Shaping a nanobody against a molybdopterin synthase sulfur carrier subunit

The surface covered by the nanobody in this study is formed by two helical stretches and the neighbouring loops of the molybdopterin synthase sulfur carrier subunit from Alphaproteobacteria. Both kinds of structure present a mixture of charged and nonpolar side chains. Every structure and binding outcome described here is a computed prediction, and none comes from an experiment.

The target sequence is MPETTRTLHILYFAWLRERVGRSEEELDVPDRVRTVADLIEHLASRDVAHETAFQNRRTVRCAVNQEFAHPLTELQTGDEVAFFPPVTGG

The starting nanobody sequence is QVQLVESGGGLVQAGGSLRLSCAASGSTDSIDDVGWYRQAPGKERELVAAINLESGETYYADSVKGRFTISRDNAKNTVYLQMNSLKPEDTAVYYCAALDYDVWVIYWGQGTQVTVSS

Folding the sequences together gives this model.
């Protein structure tokens, strides 16, 4: 039983939601998943739907606890992580 | 296959300045973003500043905005953090990190101590 995992609440918006096939999920991630970038890689490796959704990782935007986050932003257990399309492309 | 070496840390009086350097070596062609983190005793590590090496877009934490400036010298594969108007609460170990967009991996430096005395 890993006491070193982070429990995250993940939200998917717009085409990310459509490609993943769900609007949200709760996920326990291992301690090595520390940043938003780590999370994207972890999610992309789970299945084809996530891989497809995160195929162009550089274009995916993220918010942590409703604040715009950088790919290098670190995550804490209990964080809400939202993924959405680029704001400047909209 | 990327190594990051931080330098420039040390002791400084409140109100003073320091410039941190993060020199990258190895297979750096696909490094996309570089950032500086800090961790103070009893606090969670936080992202302080970051720069995208292609666009030049920068990020600053609210606590350092207006006082810290991140910049780069592509010829030297080096990213700098200019820290001005330092306060005792800026005391922390500062870490450089680099995101490689081809393999989507973050490389970390060993950290450099910054201590701001009152």
């Amino acid at each position: 039983m890993p006491e070193t995992t982070r429990t995250l609440h993940i939200l998917y918006f717009a085409w990310l939601r459509e490609r993943v096939g769900r609007s949200e999920e709760e996920l326990d991630v291992p301690d090595r998943v520390r940043t938003v970038a780590d999370l994207i890689e972890h999610l992309a490796s789970r299945d084809v739907a996530h891989e497809t959704a995160f195929q162009n990782r550089r274009t995916v935007r993220c918010a942590v606890n409703q604040e715009f986050a950088h790919p290098l932003t670190e995550l804490q257990t209990g964080d809400e992580v939202a993924f959405f399309p680029p704001v400047t492309g909209g | 296959q990327v190594q990051l070496v931080e330098s420039g840390g040390g002791l400084v009086q409140a109100g003073g300045s320091l410039r941190l350097s993060c020199a990258a070596s190895g297979s750096t062609d696909s490094i996309d973003d570089v950032g500086w983190y800090r961790q103070a005793p009893g606090k969670e590590r936080e992202l302080v500043a970051a720069i995208n090496l292609e666009s030049g877009e920068t990020y600053y934490a609210d606590s350092v905005k207006g006082r810290f400036t991140i910049s780069r010298d592509n010829a030297k594969n080096t990213v700098y953090l200019q820290m001005n108007s330092l306060k005792p609460e800026d005391t922390a170990v500062y870490y450089c990190a680099a995101l490689d967009y081809d393999v989507w991996v973050i490389y970390w430096g060993q950290g450099t101590q910054v201590t701001v005395s009152s």

Residues are numbered consecutively along each chain, not by an antibody scheme. On the target, the helices supply Ala37, Asp38, Ile40, Glu41, Arg57 and Arg58, and the loops supply Arg34, Thr35, His70 through Glu74, and Gln76. The nanobody has three variable loops, CDR1, CDR2 and CDR3, mounted on a framework. Each mutant is compared with the parent, the best design so far. The first parent is the starting nanobody, which cannot be placed on the target with confidence.

The first mutant carries L99F in CDR3, and predicted binding is reduced. The swap replaces a branched aliphatic side chain with a larger, flat aromatic ring. Neither version has a dependable position on the target, so no particular contact can be blamed.

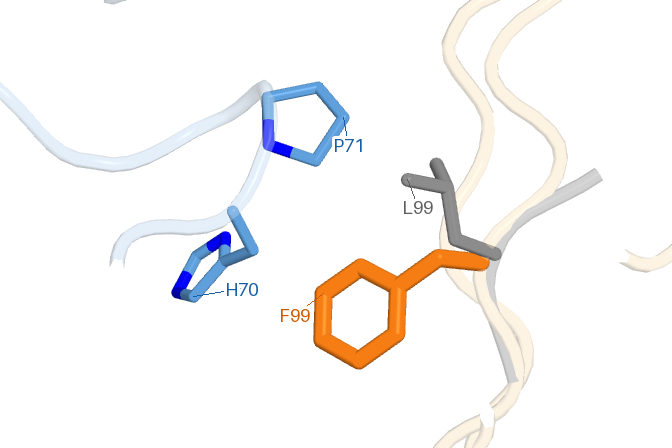
L99F near target His70 and Pro71, with the old binder laid onto the new pose; the old side chain is gray, the new one orange and target residues blue. Throughout, dashed lines are the polar contacts of just the one model drawn; the discussion ignores those that don't recur across predictions.

With I106L, also in CDR3, computed binding goes down. Isoleucine and leucine are the same size but branch at different carbons, so shape may matter here. The placement is too uncertain to confirm this.

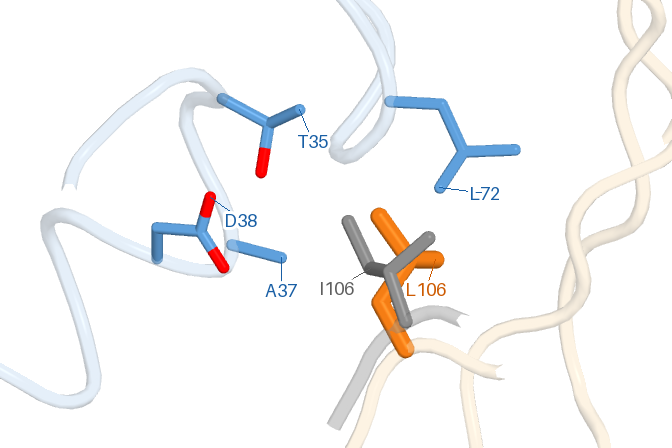
The binder's I106L swap with target Thr35, Ala37, Asp38 and Leu72.

A97V, at the base of CDR3, lowers predicted binding. Valine adds two methyl groups close to the backbone, where extra bulk can be hard to accommodate. There are no reliable contacts to compare before and after.

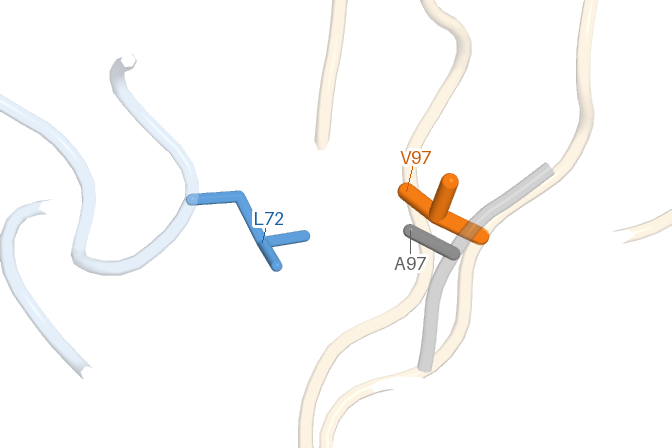
A97V on the binder, shown with target Leu72.

The mutant T28I + Y101R + V103T leaves predicted binding essentially unchanged. It makes a CDR1 position more hydrophobic while adding a positive charge and a small polar side chain to CDR3. The binder still has no settled orientation, and the swaps could be individually neutral or could offset one another. They are not kept.

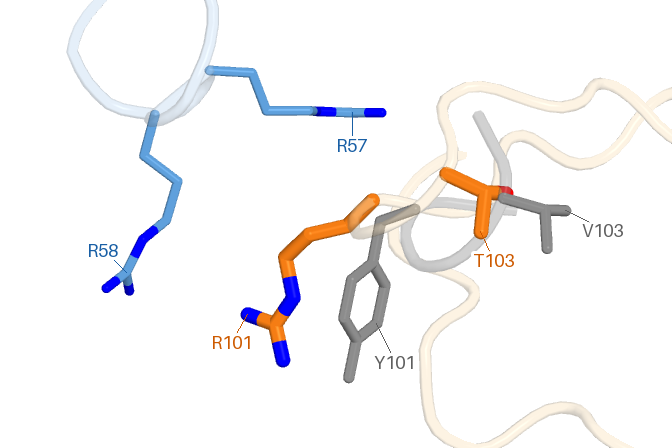
The binder swaps Y101R and V103T with target Arg57 and Arg58.

Computed binding falls with L99H. Histidine puts a polar ring where phenylalanine put a nonpolar one, again without a trustworthy pose. Since both lose to leucine, an aliphatic side chain seems to suit this CDR3 position better than a ring.

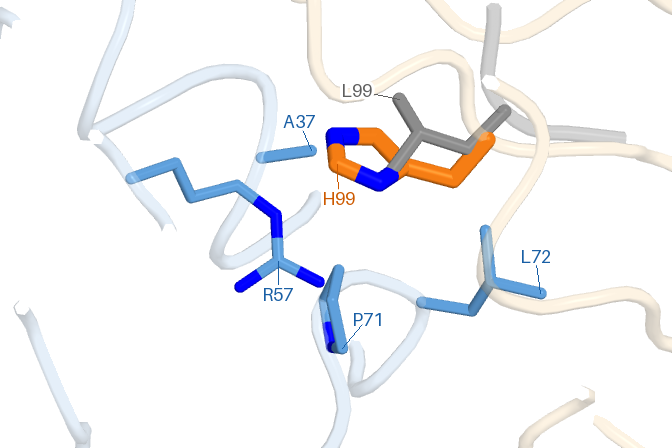
The binder's L99H swap with target Ala37, Arg57, Pro71 and Leu72.

For D32L + D33N + G35S, predicted binding is reduced. These CDR1 swaps remove two negative charges and give a glycine position a side chain. The complex remains poorly defined, and the loss cannot be assigned to any one of the three.

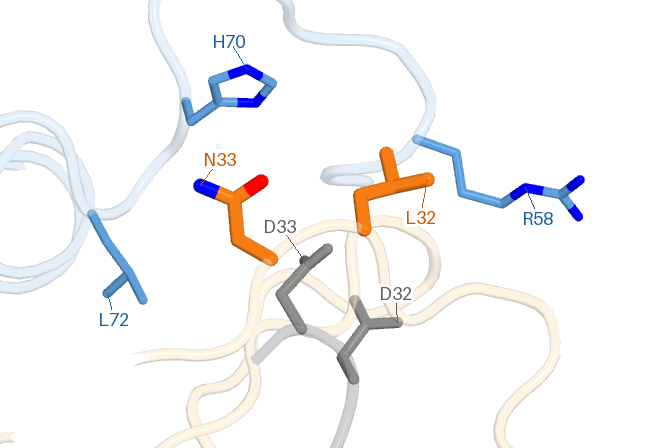
D33N and D32L on the binder with target Arg58, His70 and Leu72.

A97L sends computed binding down. Leucine branches farther from the backbone than valine does, yet it too loses to alanine. With no firm pose to inspect, limited room at the base of CDR3 is only an inference, though it fits both swaps.

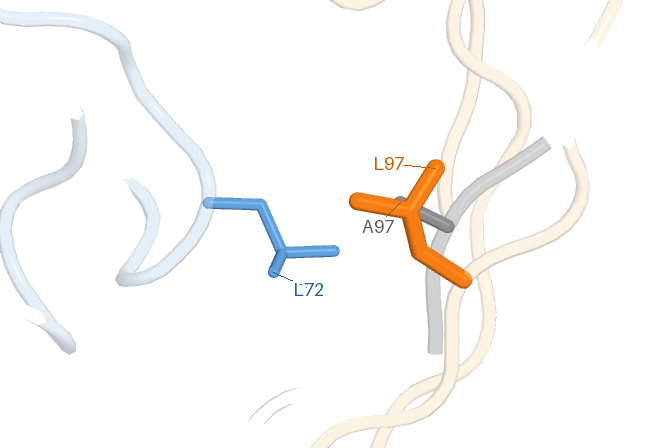
The binder's A97L swap beside target Leu72.

After W104Q, predicted binding stays about the same. A large aromatic side chain in CDR3 gives way to a smaller polar amide, and neither version docks convincingly. A neutral result in so uncertain a complex says little about what a residue could contribute. The starting nanobody remains the parent.

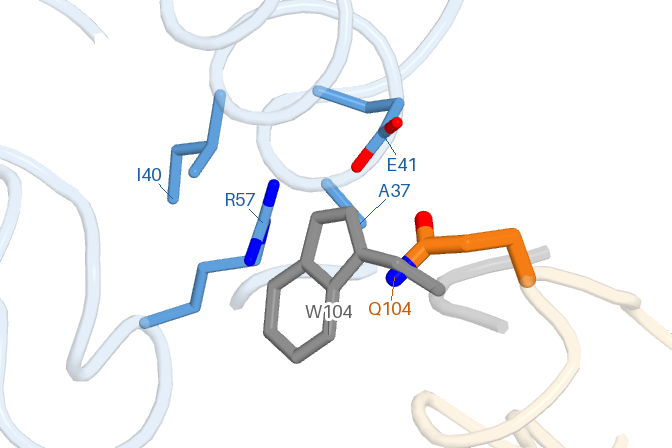
W104Q on the binder with target Ala37, Ile40, Glu41 and Arg57.

The CDR1 swap D33S improves predicted binding. The nanobody now takes up a defined position, in which its Ser33 forms a hydrogen bond to target His70. A small neutral hydroxyl plausibly fits here better than a carboxylate, which is costly to withdraw from water. Asparagine also removed the charge, but it is larger and came with two other swaps. The D33S mutant becomes the parent.

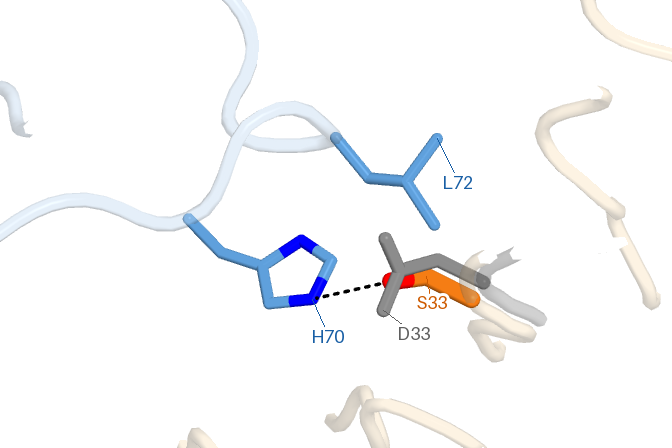
The binder's D33S swap with target His70 and Leu72.

With N52D + Y59R + L99Q, computed binding drops sharply. In the parent's CDR2, Asn52 grazes target His70 and Tyr59 rests against it, while Leu99 in CDR3 lies against target Ala37. The mutant loses its defined pose. Placing two charges around the histidine and making a nonpolar contact polar could each do harm, but their effects cannot be separated.

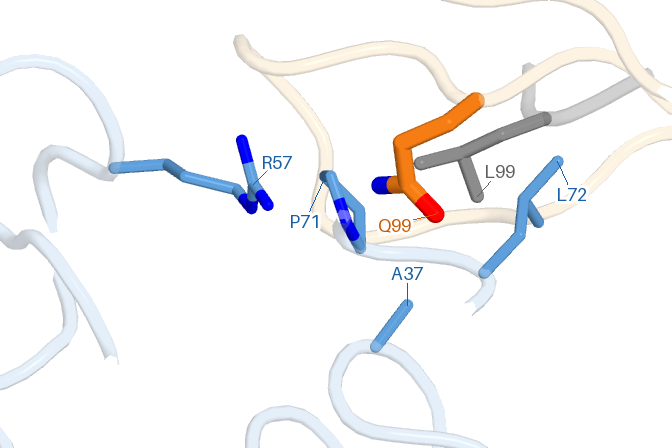
L99Q on the binder with target Ala37, Arg57, Pro71 and Leu72.

Predicted binding is reduced by D32G + V34L + A97H. The parent's Asp32 forms a salt bridge with target Arg58, and its Val34 and Ala97 lie just within reach of target Leu72. The mutant can no longer be placed reliably. Glycine cannot supply the charge pair, and the two larger side chains may crowd the space near the target leucine. Either could account for the decline.

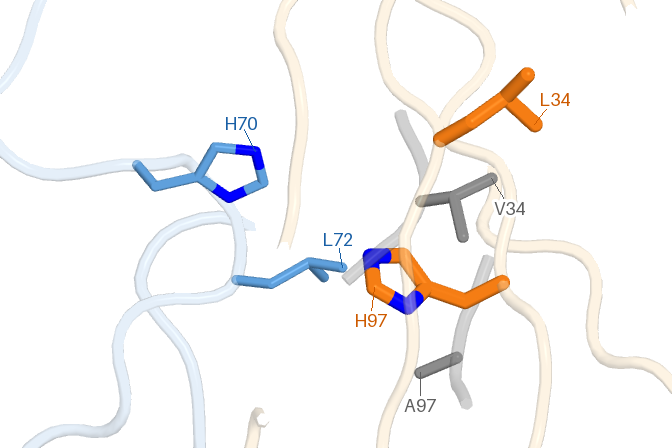
The binder swaps A97H and V34L with target His70 and Leu72.

A50S, in CDR2, lowers computed binding. The methyl group of binder Ala50 sits against target His70, whereas the serine version has no dependable pose. In this parent, the added hydroxyl may be shielded from water without finding a hydrogen-bond partner. Serine evidently does not suit every position around the same histidine.

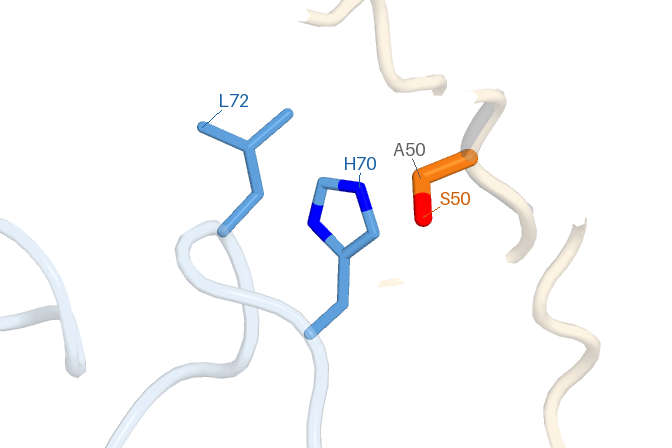
A50S with target His70 and Leu72, the mutant laid onto the earlier design's pose.

When the swap is W104Y, predicted binding goes down. The parent's Trp104 lies against target Ala37, Ile40, Glu41 and Arg57 and forms a hydrogen bond to the backbone of Ala37. With tyrosine the placement becomes uncertain, probably because a single ring cannot both span the two helices and put a donor where the indole NH sits. Glutamine may have been tolerated earlier because the starting nanobody had no established interface to lose.

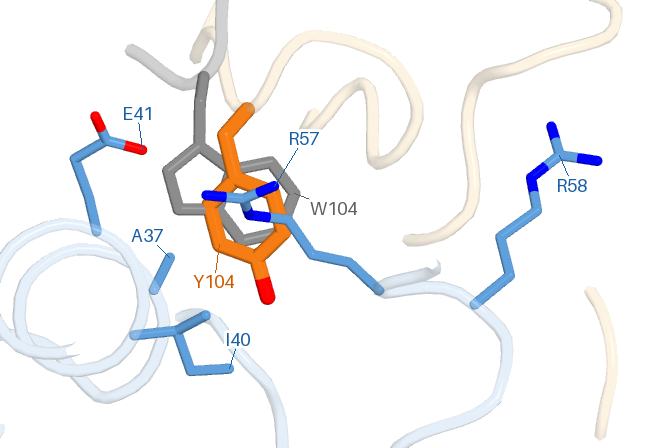
The binder's W104Y swap with target Ala37, Ile40, Glu41, Arg57 and Arg58.

The combination S33R + L99W + Y101K reduces predicted binding. In the parent, these three positions respectively provide the hydrogen bond to target His70, a contact with target Ala37 and a ring against target Arg58. No clear pose survives. Arginine and tryptophan may be too bulky for their sites, and lysine may be repelled by the target arginine, but none is tested alone.

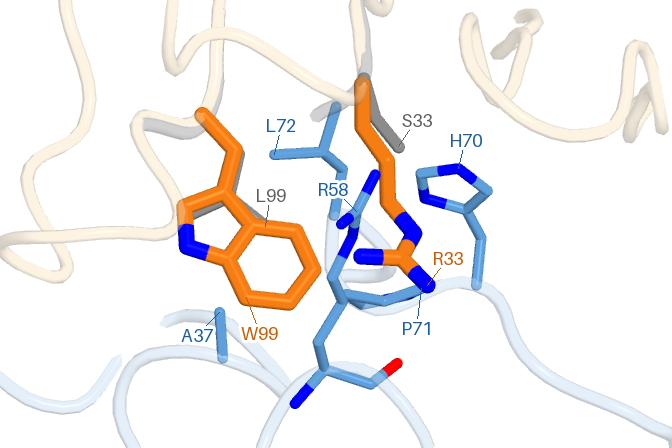
L99W and S33R with target Ala37, Arg58, His70, Pro71 and Leu72, the mutant laid onto the earlier design's pose.

With V103P in CDR3, computed binding goes up by a large margin. Neither valine nor proline makes a lasting contact with the target, so contacts do not explain the gain. Proline restricts the backbone and may hold the loop in a shape that presents the neighbouring Trp104 well. Threonine, tried here earlier among other swaps, would impose no comparable restraint. The parent now carries D33S + V103P.

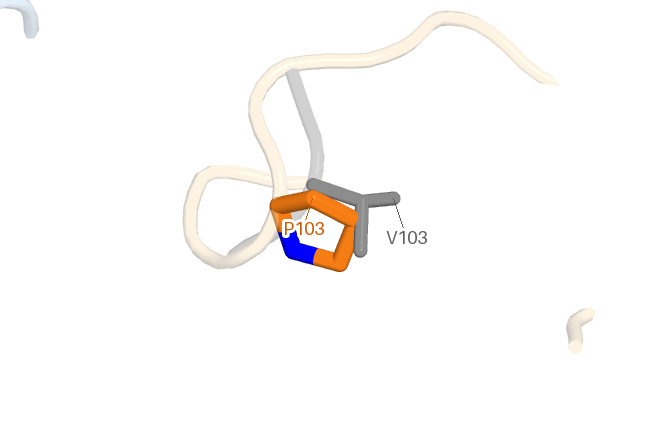
The binder's V103P swap, with no target residue near enough to be drawn.

On this parent, A50H greatly reduces predicted binding. Alanine's compact contact with target His70 is exchanged for a much larger polar ring, and the binder's position becomes uncertain. The ring may be hard to accommodate while the rest of the interface stays as it is.

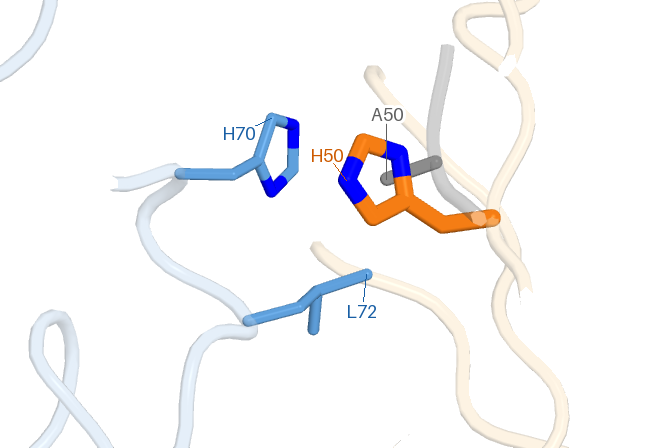
A50H on the binder with target His70 and Leu72.

For A50H + E54D + V105K, predicted binding is improved. Binder His50 now lies against both His70 and Leu72 of the target, where alanine reached only His70. Asp54 in CDR2 keeps glutamate's salt bridge to target Arg58 with a shorter side chain. Position 105 in CDR3 has no persistent target contact as either valine or lysine.

Contacts also shift elsewhere. Binder Trp104 gains target Pro71 and binder Ile106 gains target Ala37, while binder Tyr59 leaves target His70 and binder Leu99 leaves target Ala37. This suggests that the nanobody seats itself a little differently, perhaps making room for the histidine. Since A50H alone is strongly unfavourable in the same parent, its effect depends on one or both accompanying swaps, although which is unknown. All three are kept.

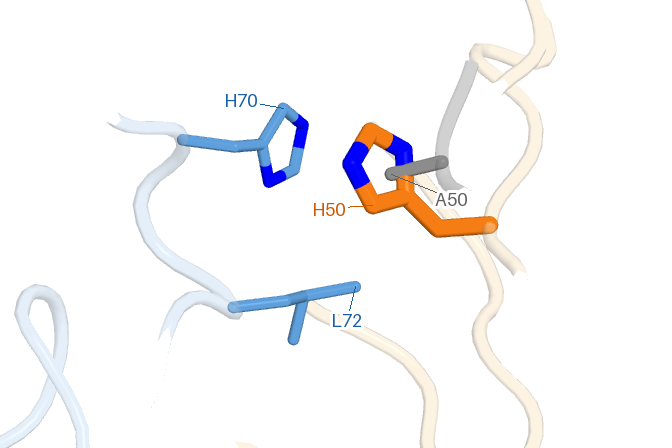
A50H within the triple mutant, shown with target His70 and Leu72.

The best design overall carries D33S + A50H + E54D + V103P + V105K. Its predicted binding is far better than that of the starting nanobody, and its interface is modelled with confidence.

Its sequence is QVQLVESGGGLVQAGGSLRLSCAASGSTDSIDSVGWYRQAPGKERELVAHINLDSGETYYADSVKGRFTISRDNAKNTVYLQMNSLKPEDTAVYYCAALDYDPWKIYWGQGTQVTVSS

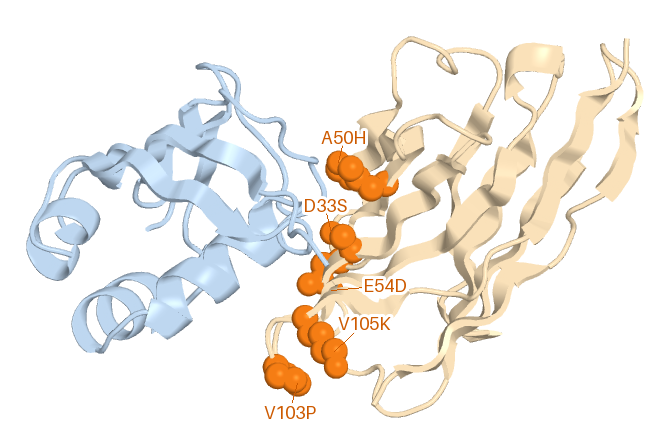
The whole final complex, with the target pale blue, the binder pale orange and side chains that differ from the start as orange spheres.

Along the target's helices, the predictions favor a broad aromatic side chain supported by aliphatic ones. Binder Trp104 hydrogen-bonds to the backbone of target Ala37 and touches Ala37, Ile40, Glu41, Arg57, Arg58 and the loop residue Pro71. Binder Leu99 also meets target Pro71, and binder Ile106 covers target Thr35, Ala37 and Leu72. Proline is favored at binder position 103, probably for loop shape. Target Arg58 is met by acidic side chains at binder positions 32 and 54 and by the ring of binder Tyr101.

At the target's loops, the predictions favor a small neutral hydrogen-bonding group at binder position 33, facing target His70. Binder position 50 takes alanine, or histidine when Asp54 and Lys105 accompany it. The framework contributes too, although no swap tests these contacts. Binder Tyr37 hydrogen-bonds to the backbone of target Leu72 and rests on target Glu74, while binder Arg45 forms a salt bridge with that glutamate and lies against target Arg34 despite their like charges.

The predictions argue against rings at binder position 99, anything bulkier than alanine among the residues tried at 97, tyrosine at 104, leucine at 106, and serine or an unaccompanied histidine at 50. Less certainly, because the evidence comes largely from combined swaps, they also discourage adding charged side chains around target His70 or removing the acidic and aromatic partners of target Arg58.